The starting design is a 71-residue minibinder set against N-acetylmuramoyl-L-alanine amidase from Staphylococcus, possibly a single domain of that enzyme.

Target sequence: MILKKVTRVIRPPYEDADKGVTTKATKIETINQTINQTINYKMPNCSGDVKGVVIHNTSSSLTAKQDYNNLKNASEARYEAGIAHYYIDRNTVWRAIDTYSVGWHVANAYGNNAFIGYEVDESMSASNKDFMANEQASFKKAAAYLLYYGLPVNRETVKLHC

Starting binder: DDYDDLPKDTLEQLARFEFGKNLDDLSDKEFKEIVEYVAKFYRKRKGKDPPDDPPEDGIDDYIDLLRALAR

The predicted pose of the binder on its target:
């Protein structure tokens, strides 16, 4: 069946044009806690479609639980200084902002509207092993959203090291 | 109201992959099949978040692609 076969291959195969690239990775650690209590501030709603994800993996010394406790009731000025949709480490996934609302995680309006922002927590402070686990937990959540919205994995839909 | 705008670049890729044709060259039946498939899986924001549980199908492949992209 064409549609059945298409379903198995539908993931836009940007690098699967038979380049022979091996993409195997260490299996991701199991997340122990999910927090979906968003910040106590109403972010504006997005317009248009989701175009991708931004994974911020270079700028955090805090755990996801610490970011939750610090940011859930912070000031508007603190949010304007930078806030992502998700804060993730190997133990915890926190959705700080509903993904149909803008984040303030990049320095331009298009990115804040069209891209979902993910903070890899403890990126500056974790051991290499723990950082890789935190990053893979973040990749799992981002991958789920890319699949949900039918987006490919490529350099247009995924921004890293922001 | 669920499928108002479909990603054109994805429709073009499917037309070439499934039928070896440009999107504009598809028969009405071929076009309908692709559009219905994409509409089933490609979603707009609808004032809600996606489910917390990831889809089982394809998730590991996407994680592998993300790791490859990050290298």
């Amino acid at each position: 069946m064409i549609l059945k076969k298409v379903t198995r291959v539908i993931r836009p195969p940007y690098e699967d044009a038979d380049k022979g690239v091996t993409t195997k990775a260490t299996k991701i650690e199991t997340i122990n806690q999910t927090i979906n209590q968003t910040i106590n501030y109403k972010m504006p709603n997005c317009s248009g479609d989701v175009k991708g994800v931004v994974i911020h993996n270079t700028s955090s010394s805090l755990t996801a639980k610490q970011d939750y406790n610090n940011l859930k009731n912070a000031s508007e000025a603190r949010y304007e200084a930078g806030i992502a949709h998700y804060y993730i480490d190997r133990n915890t996934v926190w959705r700080a902002i509903d993904t149909y609302s803008v984040g303030w995680h990049v320095a331009n309006a298009y990115g804040n509207n069209a891209f979902i922002g993910y903070e890899v927590d403890e990126s500056m402070s974790a051991s290499n092993k723990d950082f890789m686990a935190n990053e893979q937990a973040s990749f799992k959540k981002a991958a789920a959203y890319l699949l949900y919205y039918g987006l490919p994995v490529n350099r247009e839909t995924v921004k890293l090291h922001c | 109201d669920d499928y108002d705008d479909l990603p054109k670049d994805t429709l073009e890729q499917l037309a070439r992959f499934e039928f070896g044709k440009n999107l504009d060259d598809l028969s009405d039946k071929e076009f309908k099949e692709i559009v219905e498939y994409v509409a089933k899986f490609y979603r707009k924001r609808k004032g809600k978040d996606p489910p917390d549980d990831p889809p089982e199908d394809g998730i590991d492949d996407y994680i592998d692609l993300l790791r490859a992209l990050a290298r």

Nothing here is measured: all structures and effects on binding are computed.

Binder helix 3 lays Y62, I63, L66, L69 and A70 along a largely hydrophobic surface that includes target F139, A143, L147, V153 and V158. The preceding loop runs past target R95, Y100 and Y148, while helices 1 and 2 rest on the target's N-terminal segment. Each step mutates the current lead, initially this design, and is compared with it.

Step 1 is R45V+P54E, and predicted affinity falls sharply. In the binder loop, R45 had rested against target C46, V50 and Y100 and hydrogen-bonded to the backbone of T99 and N113, which valine's side chain cannot do. Binder P54 only grazed the target but may stiffen the loop. The variant cannot be placed reliably, so either mutation could be responsible.

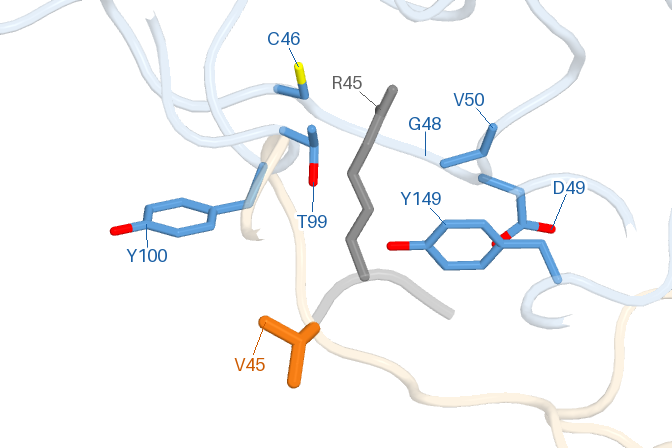
R45V laid onto the earlier pose, with the old side chain gray, the new one orange, and target residues including C46, V50 and Y100 blue. Dashes in these pictures mark polar contacts in a single prediction; the text counts only contacts that most of the models share.

Step 2, G47A+P50L+A68G, leaves predicted affinity about level, and the lead stays. Binder P50 lay against target Y145, Y148 and Y149, whereas leucine only brushes Y148; the other two positions make little contact in either form. The binder shifts, bringing its Y37 and F41 onto target L147, which may compensate.

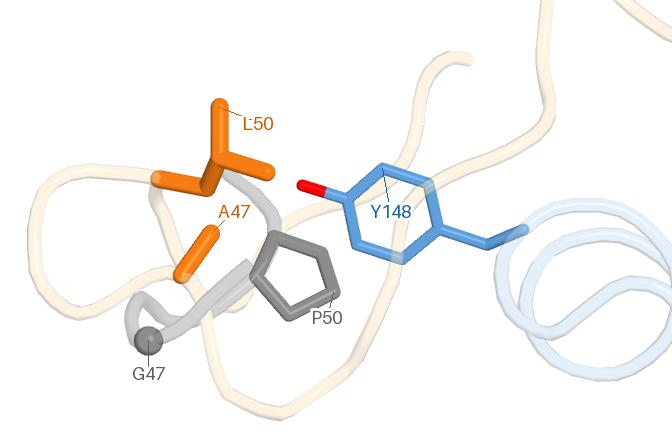
P50L and G47A near target Y148, with the old binder laid onto the new pose.

In step 3, Q13M+L66G is predicted to destabilize the complex greatly, and no reliable pose emerges. Binder Q13 in helix 1 had no lasting contact, but L66 sat among target F139, A143, V153 and V158. Stripping the side chain from that hydrophobic site is the likelier cause, especially as glycine also weakens helices.

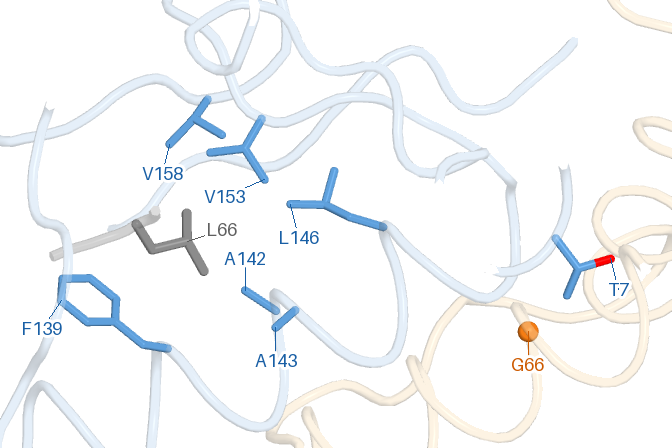
L66G laid onto the earlier pose, among target F139, A143, V153 and V158.

With F17L+P55D in step 4, predicted affinity decreases. Binder F17 in helix 1 had touched target V9, and the loop's P55 lay on target A144 and L147. A charged aspartate probably suits that nonpolar patch poorly, though the new placement is too uncertain to tell.

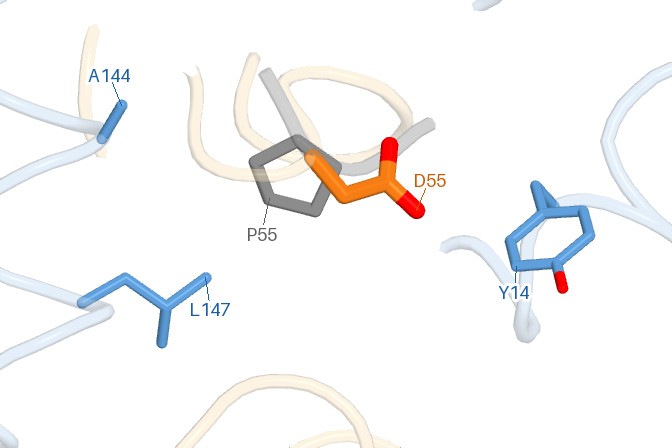
P55D with target Y14, A144 and L147.

Step 5 makes Y42S+L66T, and predicted affinity falls. Binder Y42, in the loop, only skimmed target Y149 and G150. Threonine at binder position 66 is smaller and more polar than leucine and plausibly fills the hydrophobic site less well, but there is no dependable pose to check.

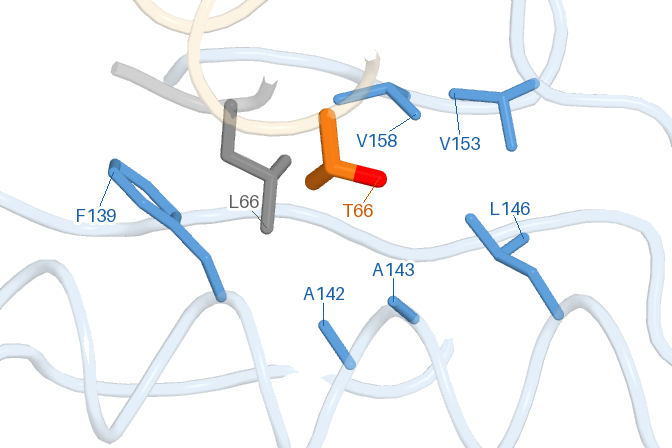
L66T among target F139, A143, V153 and V158.

For F41Q+L66I, step 6 has a counterpart to come later; step 6 itself is F17W+D49Y+D57V, which hardly changes predicted affinity and is not kept. The binder loop's D49 gives up a salt bridge to target R95 and hydrogen bonds to T99, but also escapes the like charge of target D98, so the effects may offset. Binder W17 loses the contact with target V9, position 57 stays peripheral, and the pose shifts.

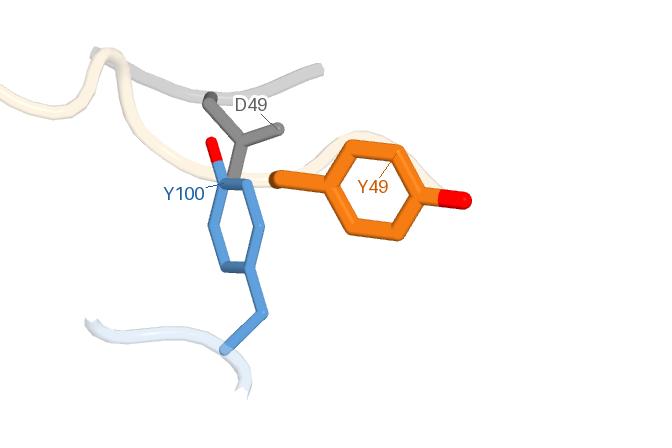
D49Y near target Y100, with the old binder laid onto the new pose.

Step 7, F41Q+L66I, also leaves predicted affinity essentially unchanged, so the starting design remains the lead. Binder I66 keeps leucine's partners and adds target A142, while position 41 in helix 2 touches lightly either way. Together with the glycine and threonine variants, this suggests that position 66 needs hydrophobic bulk but tolerates a change of shape.

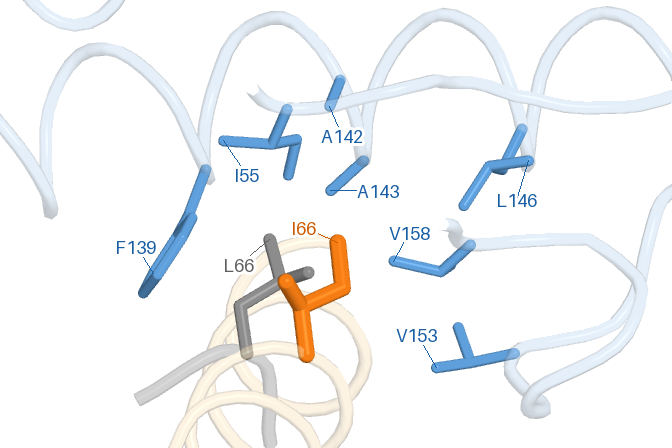
L66I among target F139, A142, A143, V153 and V158.

Step 8 introduces Q13M+E18K+R43L, and predicted affinity rises sharply, making this the current lead. Binder M13 now lies on target P152 and V153. Binder K18 lacks glutamate's contacts with target I2 and V6, and L43 lacks arginine's with target Y148 and Y149. In the shifted pose, binder Y37 and F41 meet target L147, and the backbone of binder D52 hydrogen-bonds to target Y86. The gain may come from this reseating, but no single mutation can be credited.

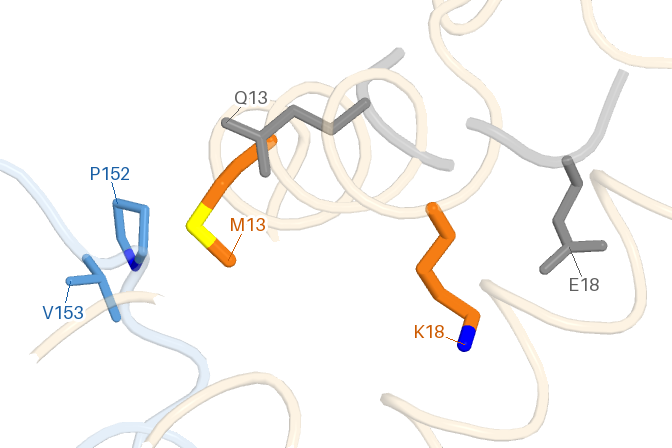
Q13M and E18K with target P152 and V153, the old binder laid onto the new pose.

In step 9, L43R+L69F makes predicted affinity fall steeply. Binder F69 in helix 3 keeps leucine's packing against target N154, R155 and V158 and adds V153 and L160. The restored R43 returns to target Y148, while binder D52 loses contact with target Y86 and R95. The local contacts do not explain the loss, though the loop's rearrangement might.

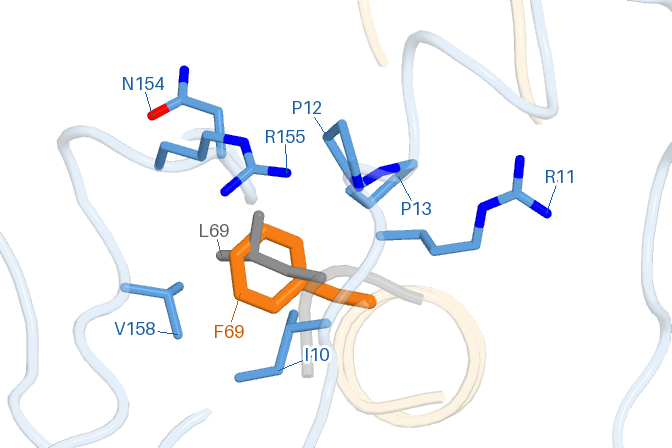
L69F with target P12, N154, R155 and V158.

Step 10 is M13Q+L69F: predicted affinity increases, and both mutations carry forward into the current lead. Binder Q13 gives up methionine's contact with target P152 but hydrogen-bonds to the backbone of V153. The broad ring of binder F69 spans target P12, V153, N154, R155, V158 and L160. Phenylalanine is thus acceptable here, which points to R43 as the likely liability in step 9, although the two variants also differ at position 13.

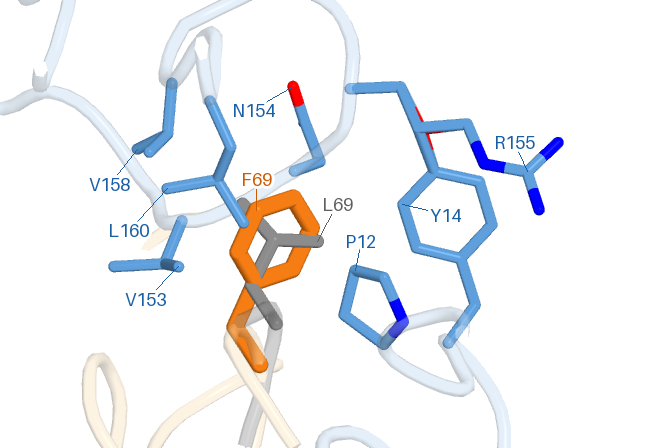
L69F among target P12, V153, R155, V158 and L160.

Step 11, F41A+D49L, is predicted to destabilize the complex strongly. Binder A41 still reaches target L147, but offers much less surface than a ring. Binder position 49 loses its contact with target Y100 and its backbone hydrogen bond to Y148, and the binder's Y42 and L43 lose contacts too. A loosened grip around target Y148 is a plausible cause.

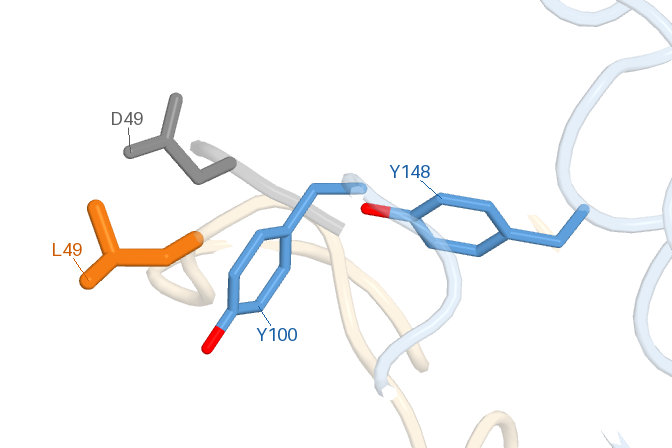
D49L with target Y100 and Y148.

After D53P+L65P in step 12, predicted affinity decreases greatly, and the binder has no trustworthy placement. Proline cannot replace the salt bridge from the binder loop's D53 to target K141. At binder position 65, where leucine touched target V153, it probably also disrupts helix 3, since it has no backbone NH to donate.

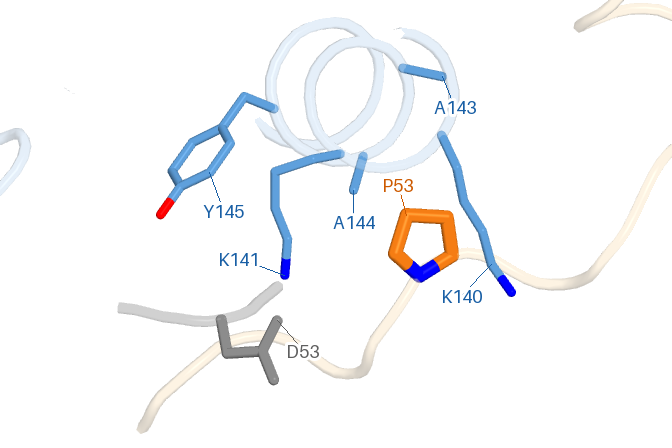
D53P laid onto the earlier pose, near target K140, K141 and Y145.

Step 13 brings T10F+F17L, and predicted affinity falls. In binder helix 1, F10 trades threonine's hydrogen bond to the backbone of target G150 for packing against L147, G150, L151 and P152, while binder position 17 loses only glancing contacts. The binder shifts, and its K48 and D49 lose their backbone hydrogen bonds to target Y148. The added packing apparently does not repay these losses.

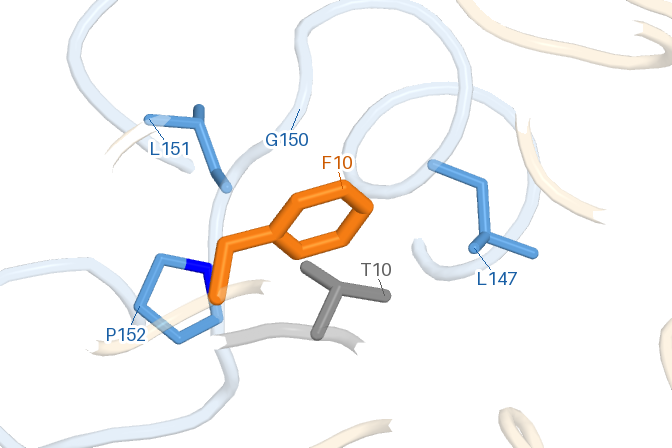
T10F with target L147, G150, L151 and P152.

With D49H+P50M+I63E, step 14 gives a large decrease in predicted affinity. Binder D49 and P50 had held the loop against target Y100 and Y148, and I63 in helix 3 lay on target Q136 and K140. Losing proline's rigidity or isoleucine's nonpolar surface could matter, but without a credible pose the cause stays open.

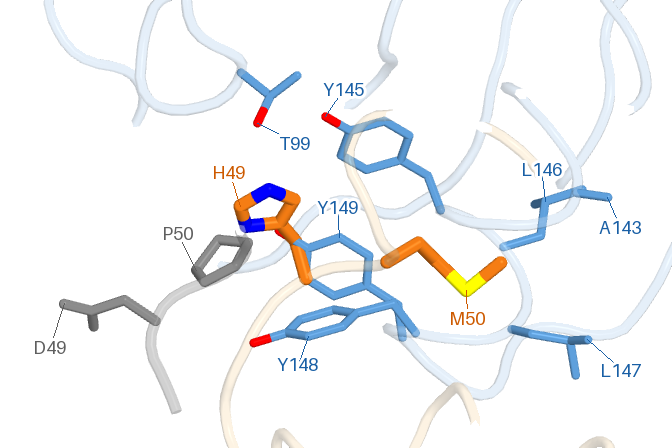
P50M and D49H laid onto the earlier pose, near target T99, Y145, Y148 and Y149.

Step 15, Y42W+L43F+K44L, is predicted to destabilize the complex. The binder loop's K44 had formed a salt bridge with target D49 and a backbone hydrogen bond with Y148, and leucine keeps neither. Binder W42 retains target G150 but not Y149, and binder F43 finds no steady partner. Extra hydrophobic bulk seems a poor substitute for these polar links.

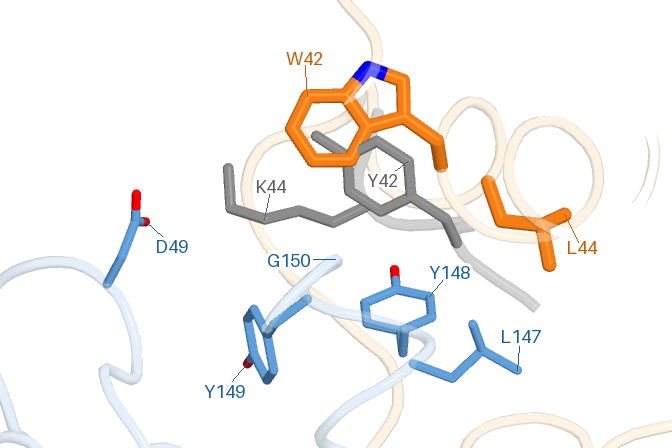
Y42W and K44L with target D49, Y148, Y149 and G150.

In step 16, Y37E+L43F makes predicted affinity fall sharply. Binder Y37 in helix 2 had covered target L147, whereas glutamate makes no stable contact. Binder F43 engages target Y148, but binder K44 lets go of it and T10 loses its hydrogen bond to target G150. Replacing a ring with a charge beside a hydrophobic patch is a likely cost, though F43 may contribute.

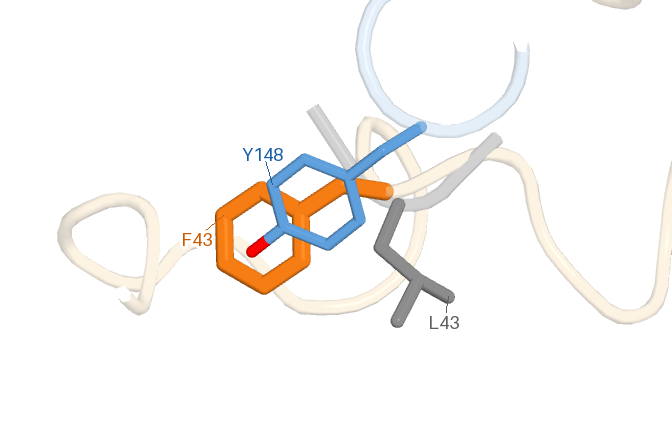
L43F with target Y148.

The best design is the lead from step 10. It differs from the start by E18K+R43L+L69F, with much higher predicted affinity and a confidently modelled interface.

Final binder: DDYDDLPKDTLEQLARFKFGKNLDDLSDKEFKEIVEYVAKFYLKRKGKDPPDDPPEDGIDDYIDLLRAFAR

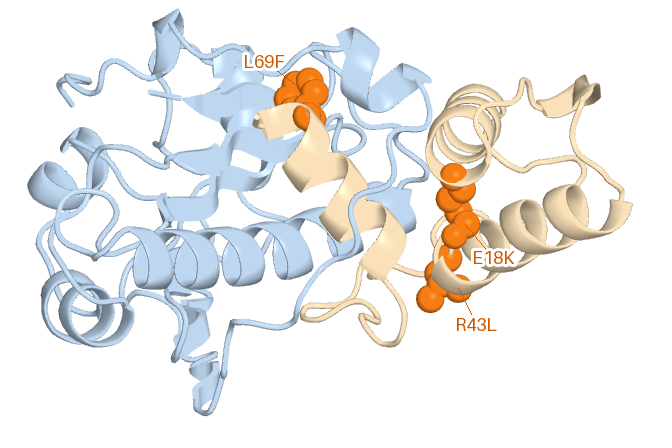
The whole final complex, with the target pale blue, the binder pale orange, and side chains that differ from the start as orange spheres.

Against this target, the predictions favor an intact helix 3 with a bulky hydrophobic face. Binder Y62 covers target A143, L146 and L147, leucine or isoleucine at binder position 66 sits among target F139, V153 and V158, and binder F69 extends toward target P12 and L160. They also favor aromatic binder residues at 37 and 41 over target L147, and polar ones at 10 and 13 that hydrogen-bond to the target backbone at G150 and V153.

The favored binder loop carries L43, which arrives together with K18 in helix 1, and wraps target Y145 and Y148 with prolines and backbone hydrogen bonds. Its charges complement the surface: binder K44 meets target D49, binder D52 meets target R95, and binder D53 and E56 meet target K141. Because every step combines mutations, the cautions are inferences. The predictions disfavor small or polar residues at binder position 66, proline at 65, acids at 37, 55 or 63, a return to arginine at 43, and bulk gained at the expense of hydrogen bonds and salt bridges.